Editing a minibinder against a Photobacterium Rap1a immunity protein

The target was a Rap1a immunity protein domain-containing protein from Photobacterium, with the sequence: MSCVKRLFFITFLSLATPLHAASIQTHLDSINGPDPTVRAVAETYLNGIVDASMYINALLGANNKPRAFCLPSKQPLNRQRLADIIADTYHNAPTDKQDPTLNTGMIAIIGLTNTYPCKGDLQ

The starting binder was: LGFFAVLEKALAGDDDDVDLSEEALEKRDAELIGKVREIYLNTPDDEIEDALEDFVRENLPGAKDDEELVQDIVYAIMAAFGRAFQAEKKARAQ

Backbone model:
Amino acid sequence: MSCVKRLFFITFLSLATPLHAASIQTHLDSINGPDPTVRAVAETYLNGIVDASMYINALLGANNKPRAFCLPSKQPLNRQRLADIIADTYHNAPTDKQDPTLNTGMIAIIGLTNTYPCKGDLQ
Amino acid sequence: LGFFAVLEKALAGDDDDVDLSEEALEKRDAELIGKVREIYLNTPDDEIEDALEDFVRENLPGAKDDEELVQDIVYAIMAAFGRAFQAEKKARAQ
Repeated sequence: MSCVKRLFFITFLSLATPLHAASIQTHLDSINGPDPTVRAVAETYLNGIVDASMYINALLGANNKPRAFCLPSKQPLNRQRLADIIADTYHNAPTDKQDPTLNTGMIAIIGLTNTYPCKGDLQ
Repeated sequence: LGFFAVLEKALAGDDDDVDLSEEALEKRDAELIGKVREIYLNTPDDEIEDALEDFVRENLPGAKDDEELVQDIVYAIMAAFGRAFQAEKKARAQ
């Protein structure tokens, strides 16, 4: 017995998936996925967060305001370190708080403040 | 406004009478970025961070007595410019 025929040409595009481009699920799928072009876009996004977060921290300091986070001396933040912080922050949250639609940039800032607390957050 | 212009205005607050015209700020911003570039191109890689600290103290004097702020500004400079200027440095070494 053989299947009547196996000539099925179901070409259904995955376009129209309503994913938020900045969602944590989209970020994790992109950075861990098999397509190097998609990974490069995700890596560029992470570099943008590094650039902006470092500048915001410096600007807060210049205005005599509390920093958002405090890096140790001689330990500049890089893209790979930020990627690890984002993944750890999301996956270490309680399972019922792991909402795949959460904004990746929000998770990044939360992760940075938790990983690099300022002395005394008592300032 | 440019990278340094915003920081300089914040550091000056209300007590600095420095020329704040858009043209003057743009010229100074380009000058300071050029100094950062020269540091990357002409300084051994393991000394760049320390050279940037000296640069910040010399060129952003409102920050010079605040070691934590100097480091925050250096980290911001490295994040904004380091990839491009290191790539240029490598290309010139070819």

Every structure and binding effect described here was predicted by computer, and none was measured.

Step 1. The starting binder served as the reference, the best design so far, against which an edit was judged. D72L replaced Asp72 in the binder's helix 4, which lay against target Ala58 and Arg67 and formed a salt bridge with the arginine. With this edit applied, predicted binding went down sharply, and no reliable pose emerged. Leucine is similar in size to aspartate but uncharged, so losing the pairing with Arg67 was the likely cause.

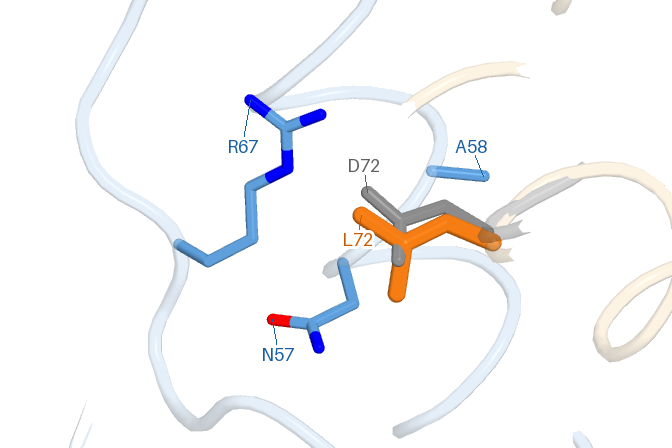
D72L laid onto the earlier design's pose, with the old side chain in gray, the new one in orange and target Asn57, Ala58 and Arg67 in blue. In every panel, a dashed line is a polar contact in that particular model; the discussion ignores those that don't recur across predictions.

Step 2. D50Q, L69F and I73F came together. Binder Asp50, in helix 3, formed a salt bridge with target Lys74; in helix 4, Leu69 rested on target Gly61 and Ala62, and Ile73 grazed Ala58. Predicted binding under these edits was severely impaired, and the binder could not be placed with confidence. The lost charge or crowding by either ring could have been responsible.

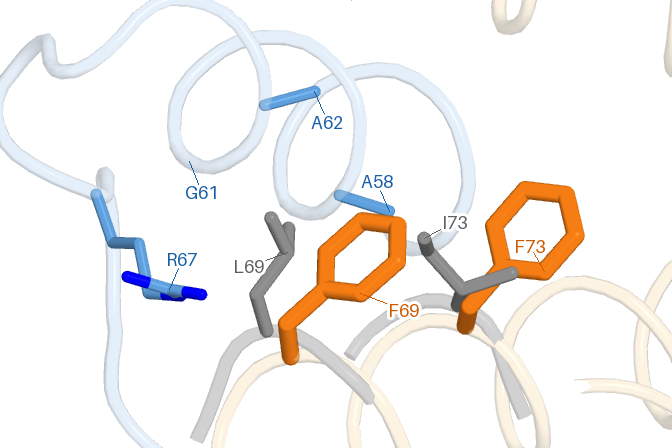
L69F and I73F with target Ala58, Gly61, Ala62 and Arg67.

Step 3. A79N changed a helix 4 alanine that nestled against target Val50 and Met54. The model said this greatly weakened the interface, leaving no dependable pose. A larger, polar amide probably fitted poorly against those hydrophobic side chains.

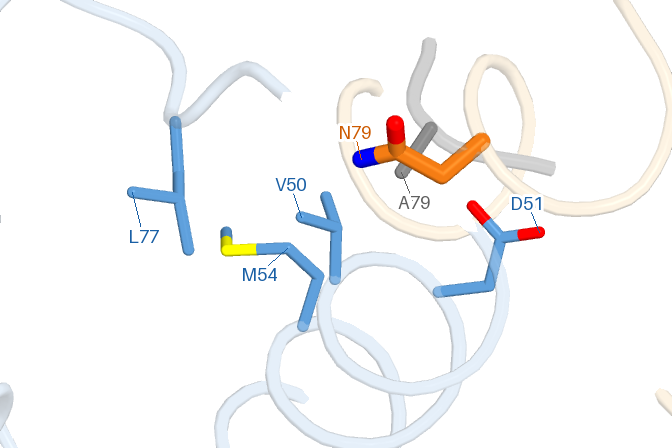
A79N with target Val50, Asp51, Met54 and Leu77.

Step 4. A10F put a ring in the binder's helix 1, where Ala10 touched target Ala62. Relative to the reference, it weakened the predicted association. Phe10 met target Leu59 and Asn63 instead, while binder Leu7 lost contact with target Tyr55 and Ala58. The added bulk may have propped helix 1 away from the surface.

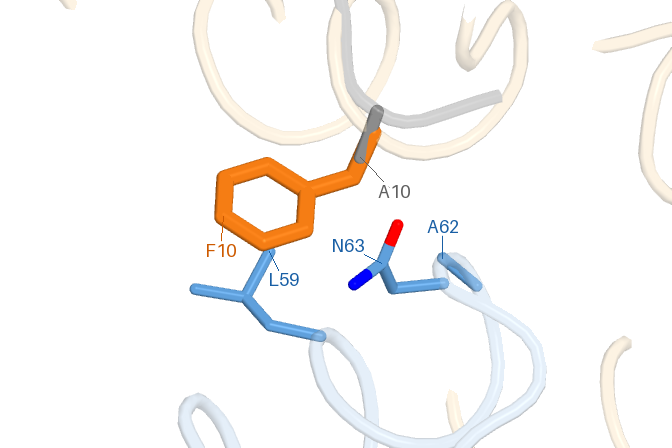
A10F with target Leu59, Ala62 and Asn63.

Step 5. E49K, E68D and M78S were combined. Binder Glu49 lay along target Lys74, Glu68 brushed target Arg67 and Cys70, and Met78 covered target Pro76. In the prediction, the set appeared to impair binding. Lys49 and Ser78 made no lasting contact, and Asp68 only skimmed Arg67. Repulsion between the lysines and lost hydrophobic cover on Pro76 were both plausible, but could not be separated.

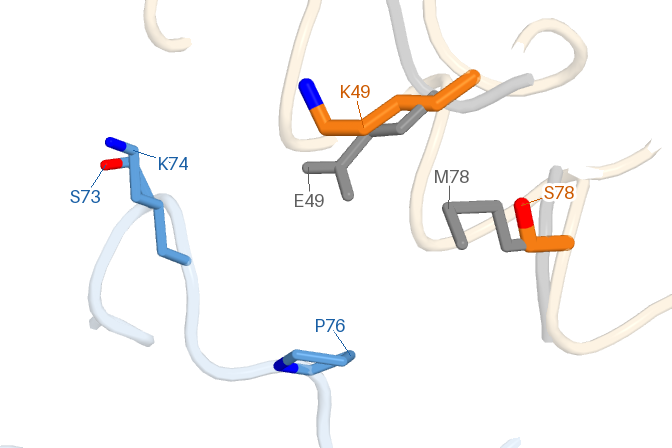
E49K and M78S with target Ser73, Lys74 and Pro76.

Step 6. A84P altered a helix 4 residue that had no consistent contact with the target. Once it was applied, predicted binding went up, and this design became the reference. Pro84 stayed clear of the target too, so the contacts did not explain the gain. Proline often bends or ends a helix, and an indirect change in shape was one possibility.

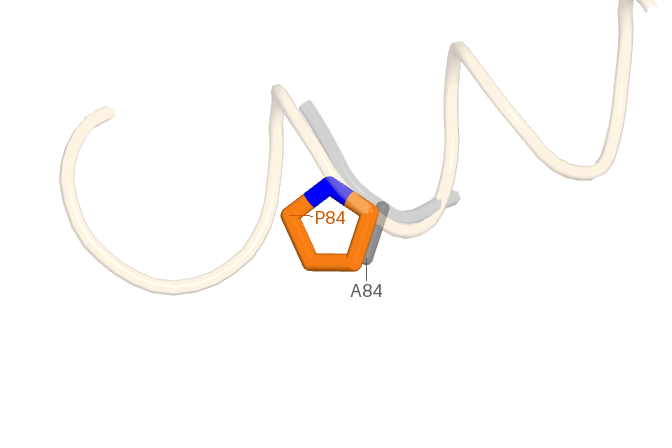
A84P, with no target residue close enough to be drawn.

Step 7. V6M lengthened a helix 1 side chain that leaned on target Leu59. Modelled binding under this edit was impaired. Met6 still reached Leu59, but elsewhere binder Glu49 lost touch with target Lys74. A long, flexible chain may have seated the binder less well than a compact, branched one.

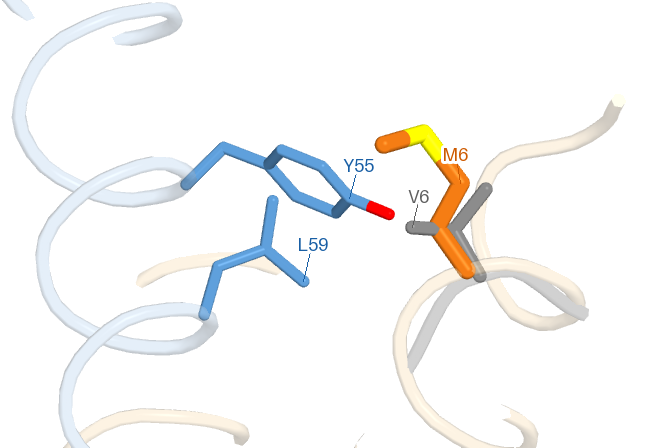
V6M with target Tyr55 and Leu59.

Step 8. D72Y returned to the binder aspartate that touched target Ala58 and paired with Arg67. According to the model, it weakened the interface drastically, and no trustworthy pose was found. Tyrosine and leucine differ in size and shape, yet both lack the negative charge, which strengthened the inference that the salt bridge mattered.

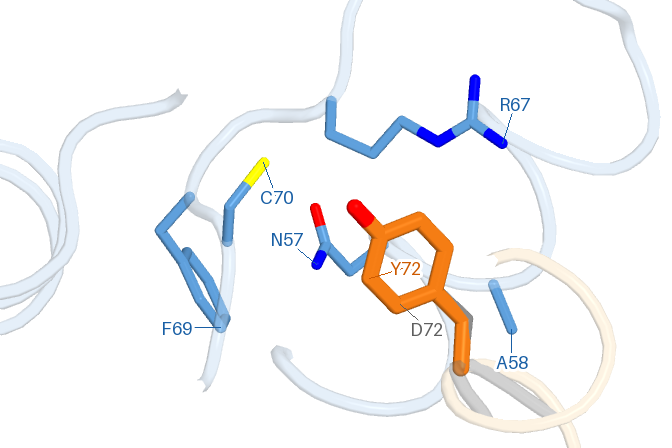
D72Y with target Asn57, Ala58, Arg67, Phe69 and Cys70.

Step 9. R83P removed a helix 4 arginine that contacted target Asn47 and formed a salt bridge with Asp51. Compared with the reference, the predicted association was weaker. Pro83 held neither partner. Unlike the proline at position 84, it displaced an interacting side chain, and it may also have distorted the helix.

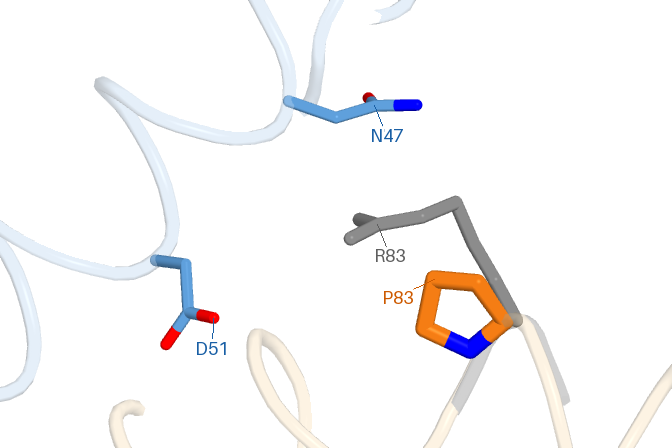
R83P with target Asn47 and Asp51.

Step 10. F3Q replaced Phe3 in the binder's helix 1, which lay against target Tyr55 and hydrogen-bonded to it through the backbone. The edit appeared to impair predicted binding heavily. Gln3 kept the hydrogen bond but not the packing. Binder Ala76 also lost Tyr55, and the salt bridge from binder Arg83 to target Asp51 disappeared. The ring probably helped seat both helices around the tyrosine.

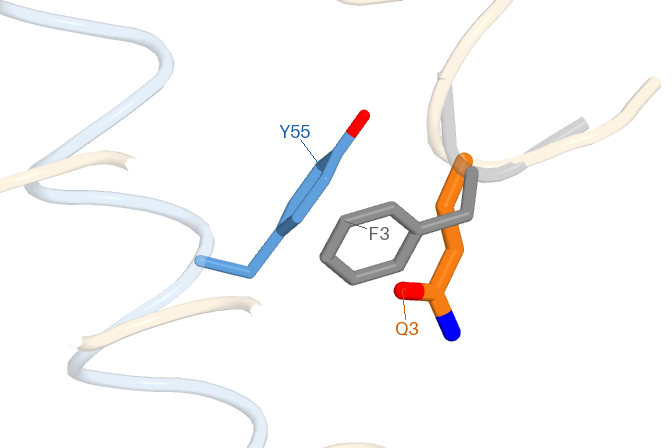
F3Q with target Tyr55.

Step 11. E49M exchanged the helix 3 glutamate that lay along target Lys74 for a nonpolar chain. With it in place, computed binding went up, giving a new reference. Met49 kept Lys74 and also reached target Pro76. Methionine likely suited the lysine's hydrocarbon stem and the proline ring, while binder Asp50 and Glu53 remained available to pair with the charge.

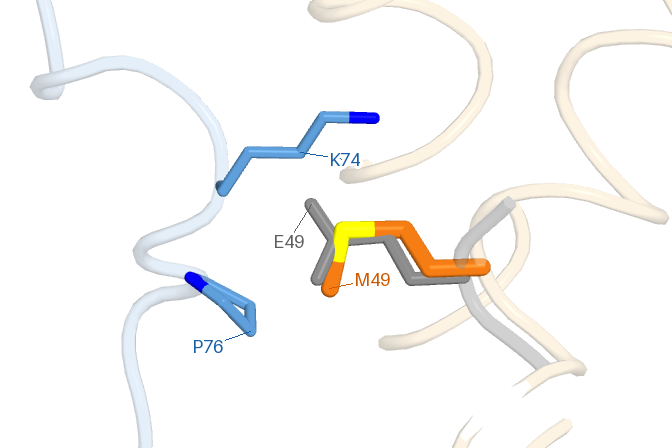
E49M with target Lys74 and Pro76.

Step 12. L69M changed the helix 4 leucine resting on target Gly61 and Ala62. Predicted binding was preserved at about the same level, and the edit was not kept. Met69 retained both contacts and added target Ala58. This patch of small residues seemed to accept either aliphatic chain, and the extra contact brought no clear benefit.

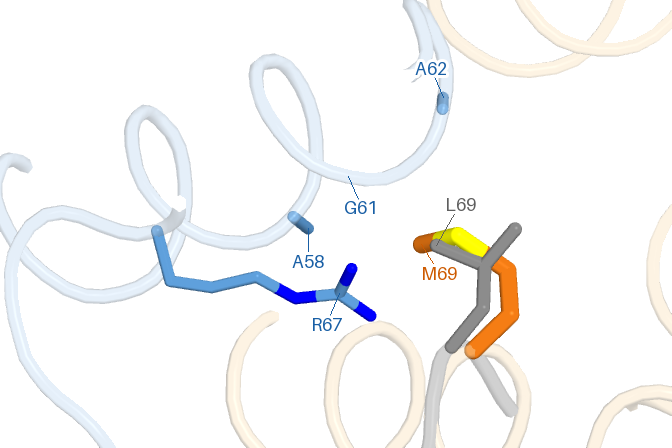
L69M with target Ala58, Gly61, Ala62 and Arg67.

Step 13. E23A trimmed a glutamate in the binder's helix 2 that had no regular partner on the target. The model said the interface was left intact, with roughly equal binding, so the reference stood. Ala23 also stayed out of contact, which probably explained the indifference. Binder Gln71 gained a hydrogen bond to the backbone of target Lys74, without evident payoff.

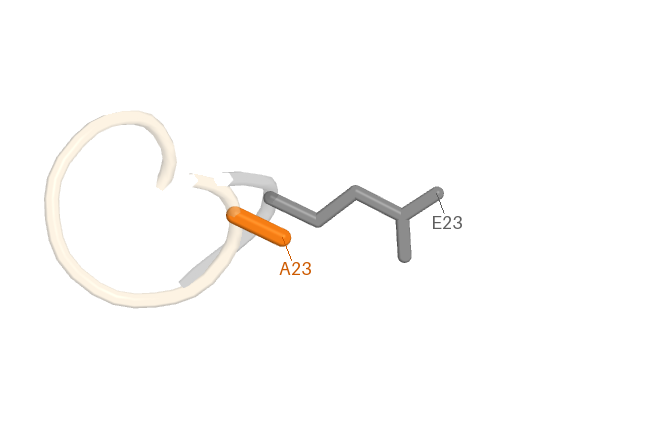
E23A, with no target residue near enough to be shown.

Step 14. A10I placed a branched chain at the binder alanine touching target Ala62. Against the reference, it weakened the modelled association. Ile10 contacted target Leu59, Ala62 and Asn63, but binder Val6 lost Leu59. As with phenylalanine, a larger residue here gained contacts while a neighbour lost its own, suggesting that there was little room to spare.

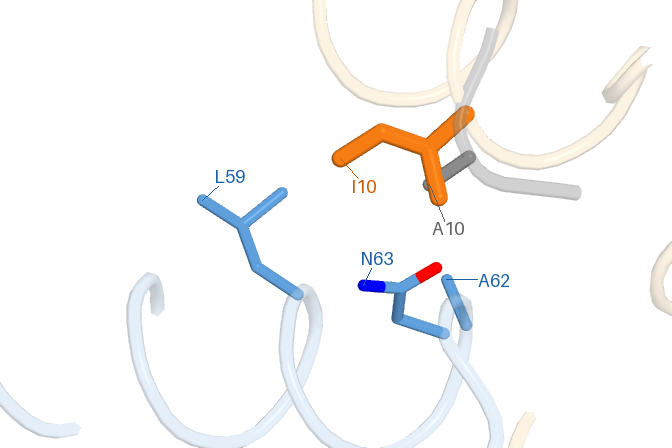
A10I with target Leu59, Ala62 and Asn63.

Step 15. L11F enlarged the next residue in helix 1, which also touched target Ala62. It appeared to have little effect on predicted binding and was not carried forward. Phe11 kept the same contact, so this position probably had more space than position 10.

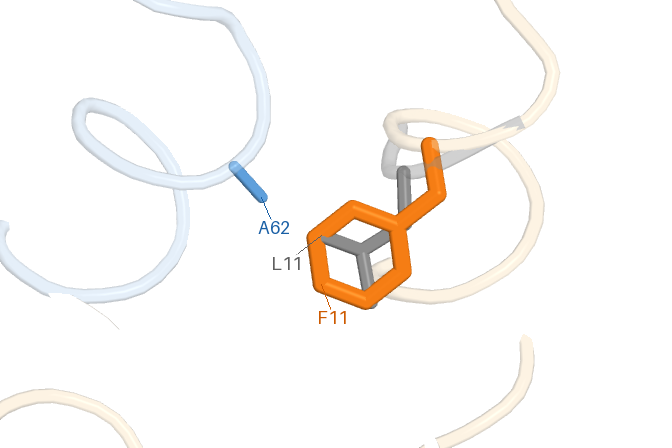
L11F with target Ala62.

Step 16. A76S added a hydroxyl to the helix 4 alanine set against target Met54 and Tyr55. When it was applied, predicted binding stayed about flat, and the reference was unchanged. Ser76 held both contacts, and binder Gln71 again gained a hydrogen bond to the backbone of target Lys74. Serine was presumably small enough to fit.

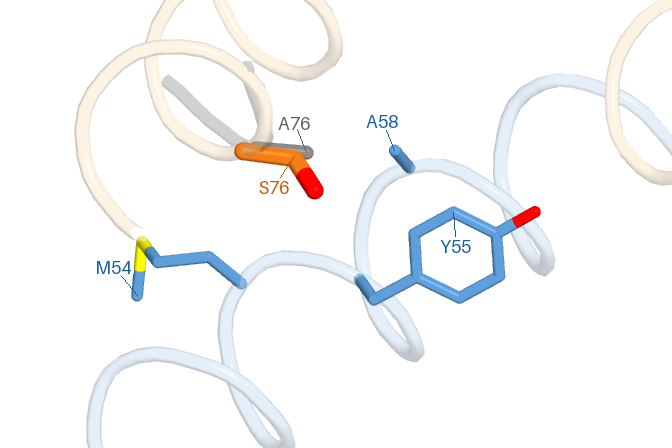
A76S with target Met54, Tyr55 and Ala58.

Step 17. L1M, V6T and L69M were made together. Binder Leu1, in the terminal loop, had no stable target contact; Val6 touched target Leu59, and Leu69 touched Gly61 and Ala62. Predicted binding under these edits was improved, and all three entered the reference. Met1 remained free, Thr6 kept Leu59, Met69 added Ala58, and binder Glu68 settled against target Arg67. Threonine preserves valine's compact, branched shape, which methionine at position 6 did not. L69M alone had been neutral, so the gain may have come from the other edits or from the combination, and none could be credited individually.

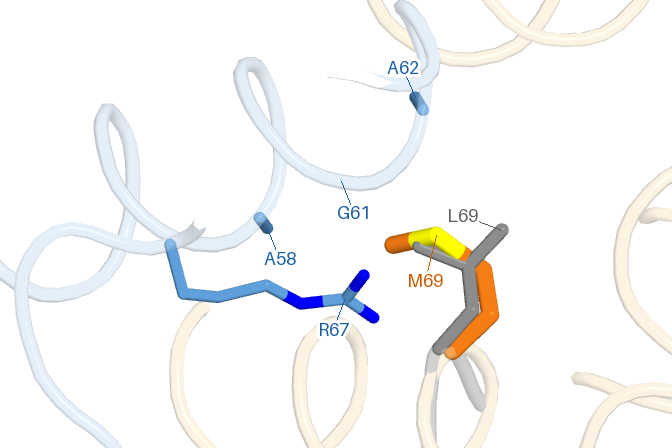
L69M with target Ala58, Gly61, Ala62 and Arg67.

Step 18. F3W enlarged the binder's ring at target Tyr55, where Phe3 provided packing and a backbone hydrogen bond. The model said this left the interface intact and binding about equal, so it was not adopted. Trp3 maintained both interactions. Taken with the glutamine result, this suggested that an aromatic face mattered more than its exact size.

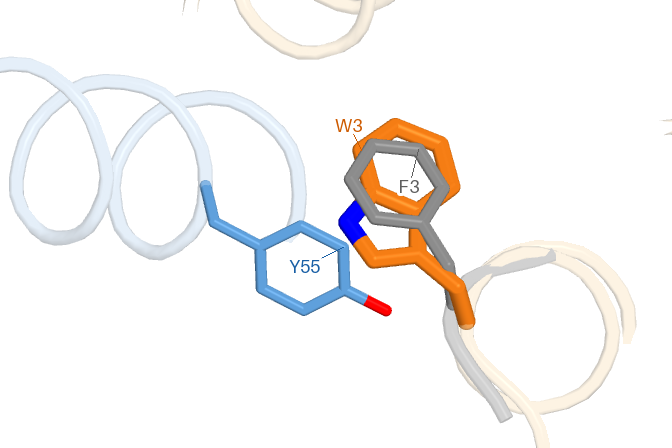
F3W with target Tyr55.

The best design overall came from step 17 and carried L1M, V6T, E49M, L69M and A84P. It was predicted to bind far better than the starting binder, with a confidently modelled interface. Its sequence was: MGFFATLEKALAGDDDDVDLSEEALEKRDAELIGKVREIYLNTPDDEIMDALEDFVRENLPGAKDDEEMVQDIVYAIMAAFGRPFQAEKKARAQ

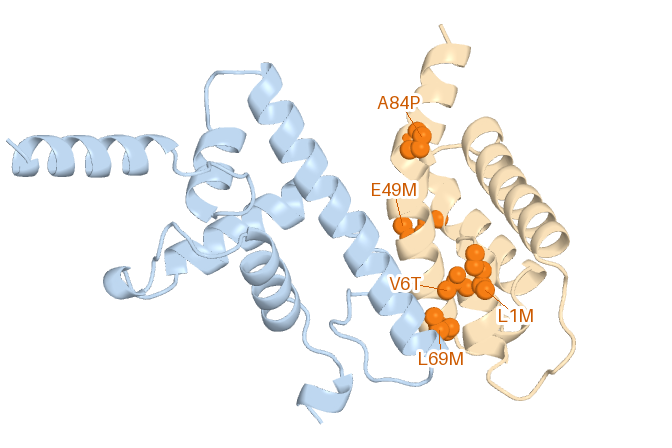
The whole final complex, with the target in pale blue, the binder in pale orange and the side chains that differ from the start as orange spheres.

The predictions favored a binder that laid helices 1 and 4 closely against the target's helical surface from Val50 to Ala62. On the binder, that meant an aromatic residue at position 3 for target Tyr55, a compact one at position 6 for Leu59, and small ones at positions 10, 76 and 79. Position 11 accepted leucine or phenylalanine, and position 69 leucine or methionine. Binder Leu7 also lay on this surface but was never varied.

Around that patch, the predictions favored aspartate at binder position 72 for target Arg67 and methionine at 49 for Lys74 and Pro76. They also preferred arginine to proline at 83, although the final model retained its contact with target Asn47 without the Asp51 salt bridge. Binder Asp50 and Glu53 paired with target Lys74, Met78 covered Pro76, and Tyr75 packed into the same target loop and hydrogen-bonded to its backbone, but none was tested alone. Proline at binder position 84 was favored for reasons the contacts did not reveal.

The changes to avoid, by these predictions, were removing the charge at binder position 72 or the ring at 3, adding bulk at 10, lengthening the side chain at 6, and placing a larger polar residue at 79.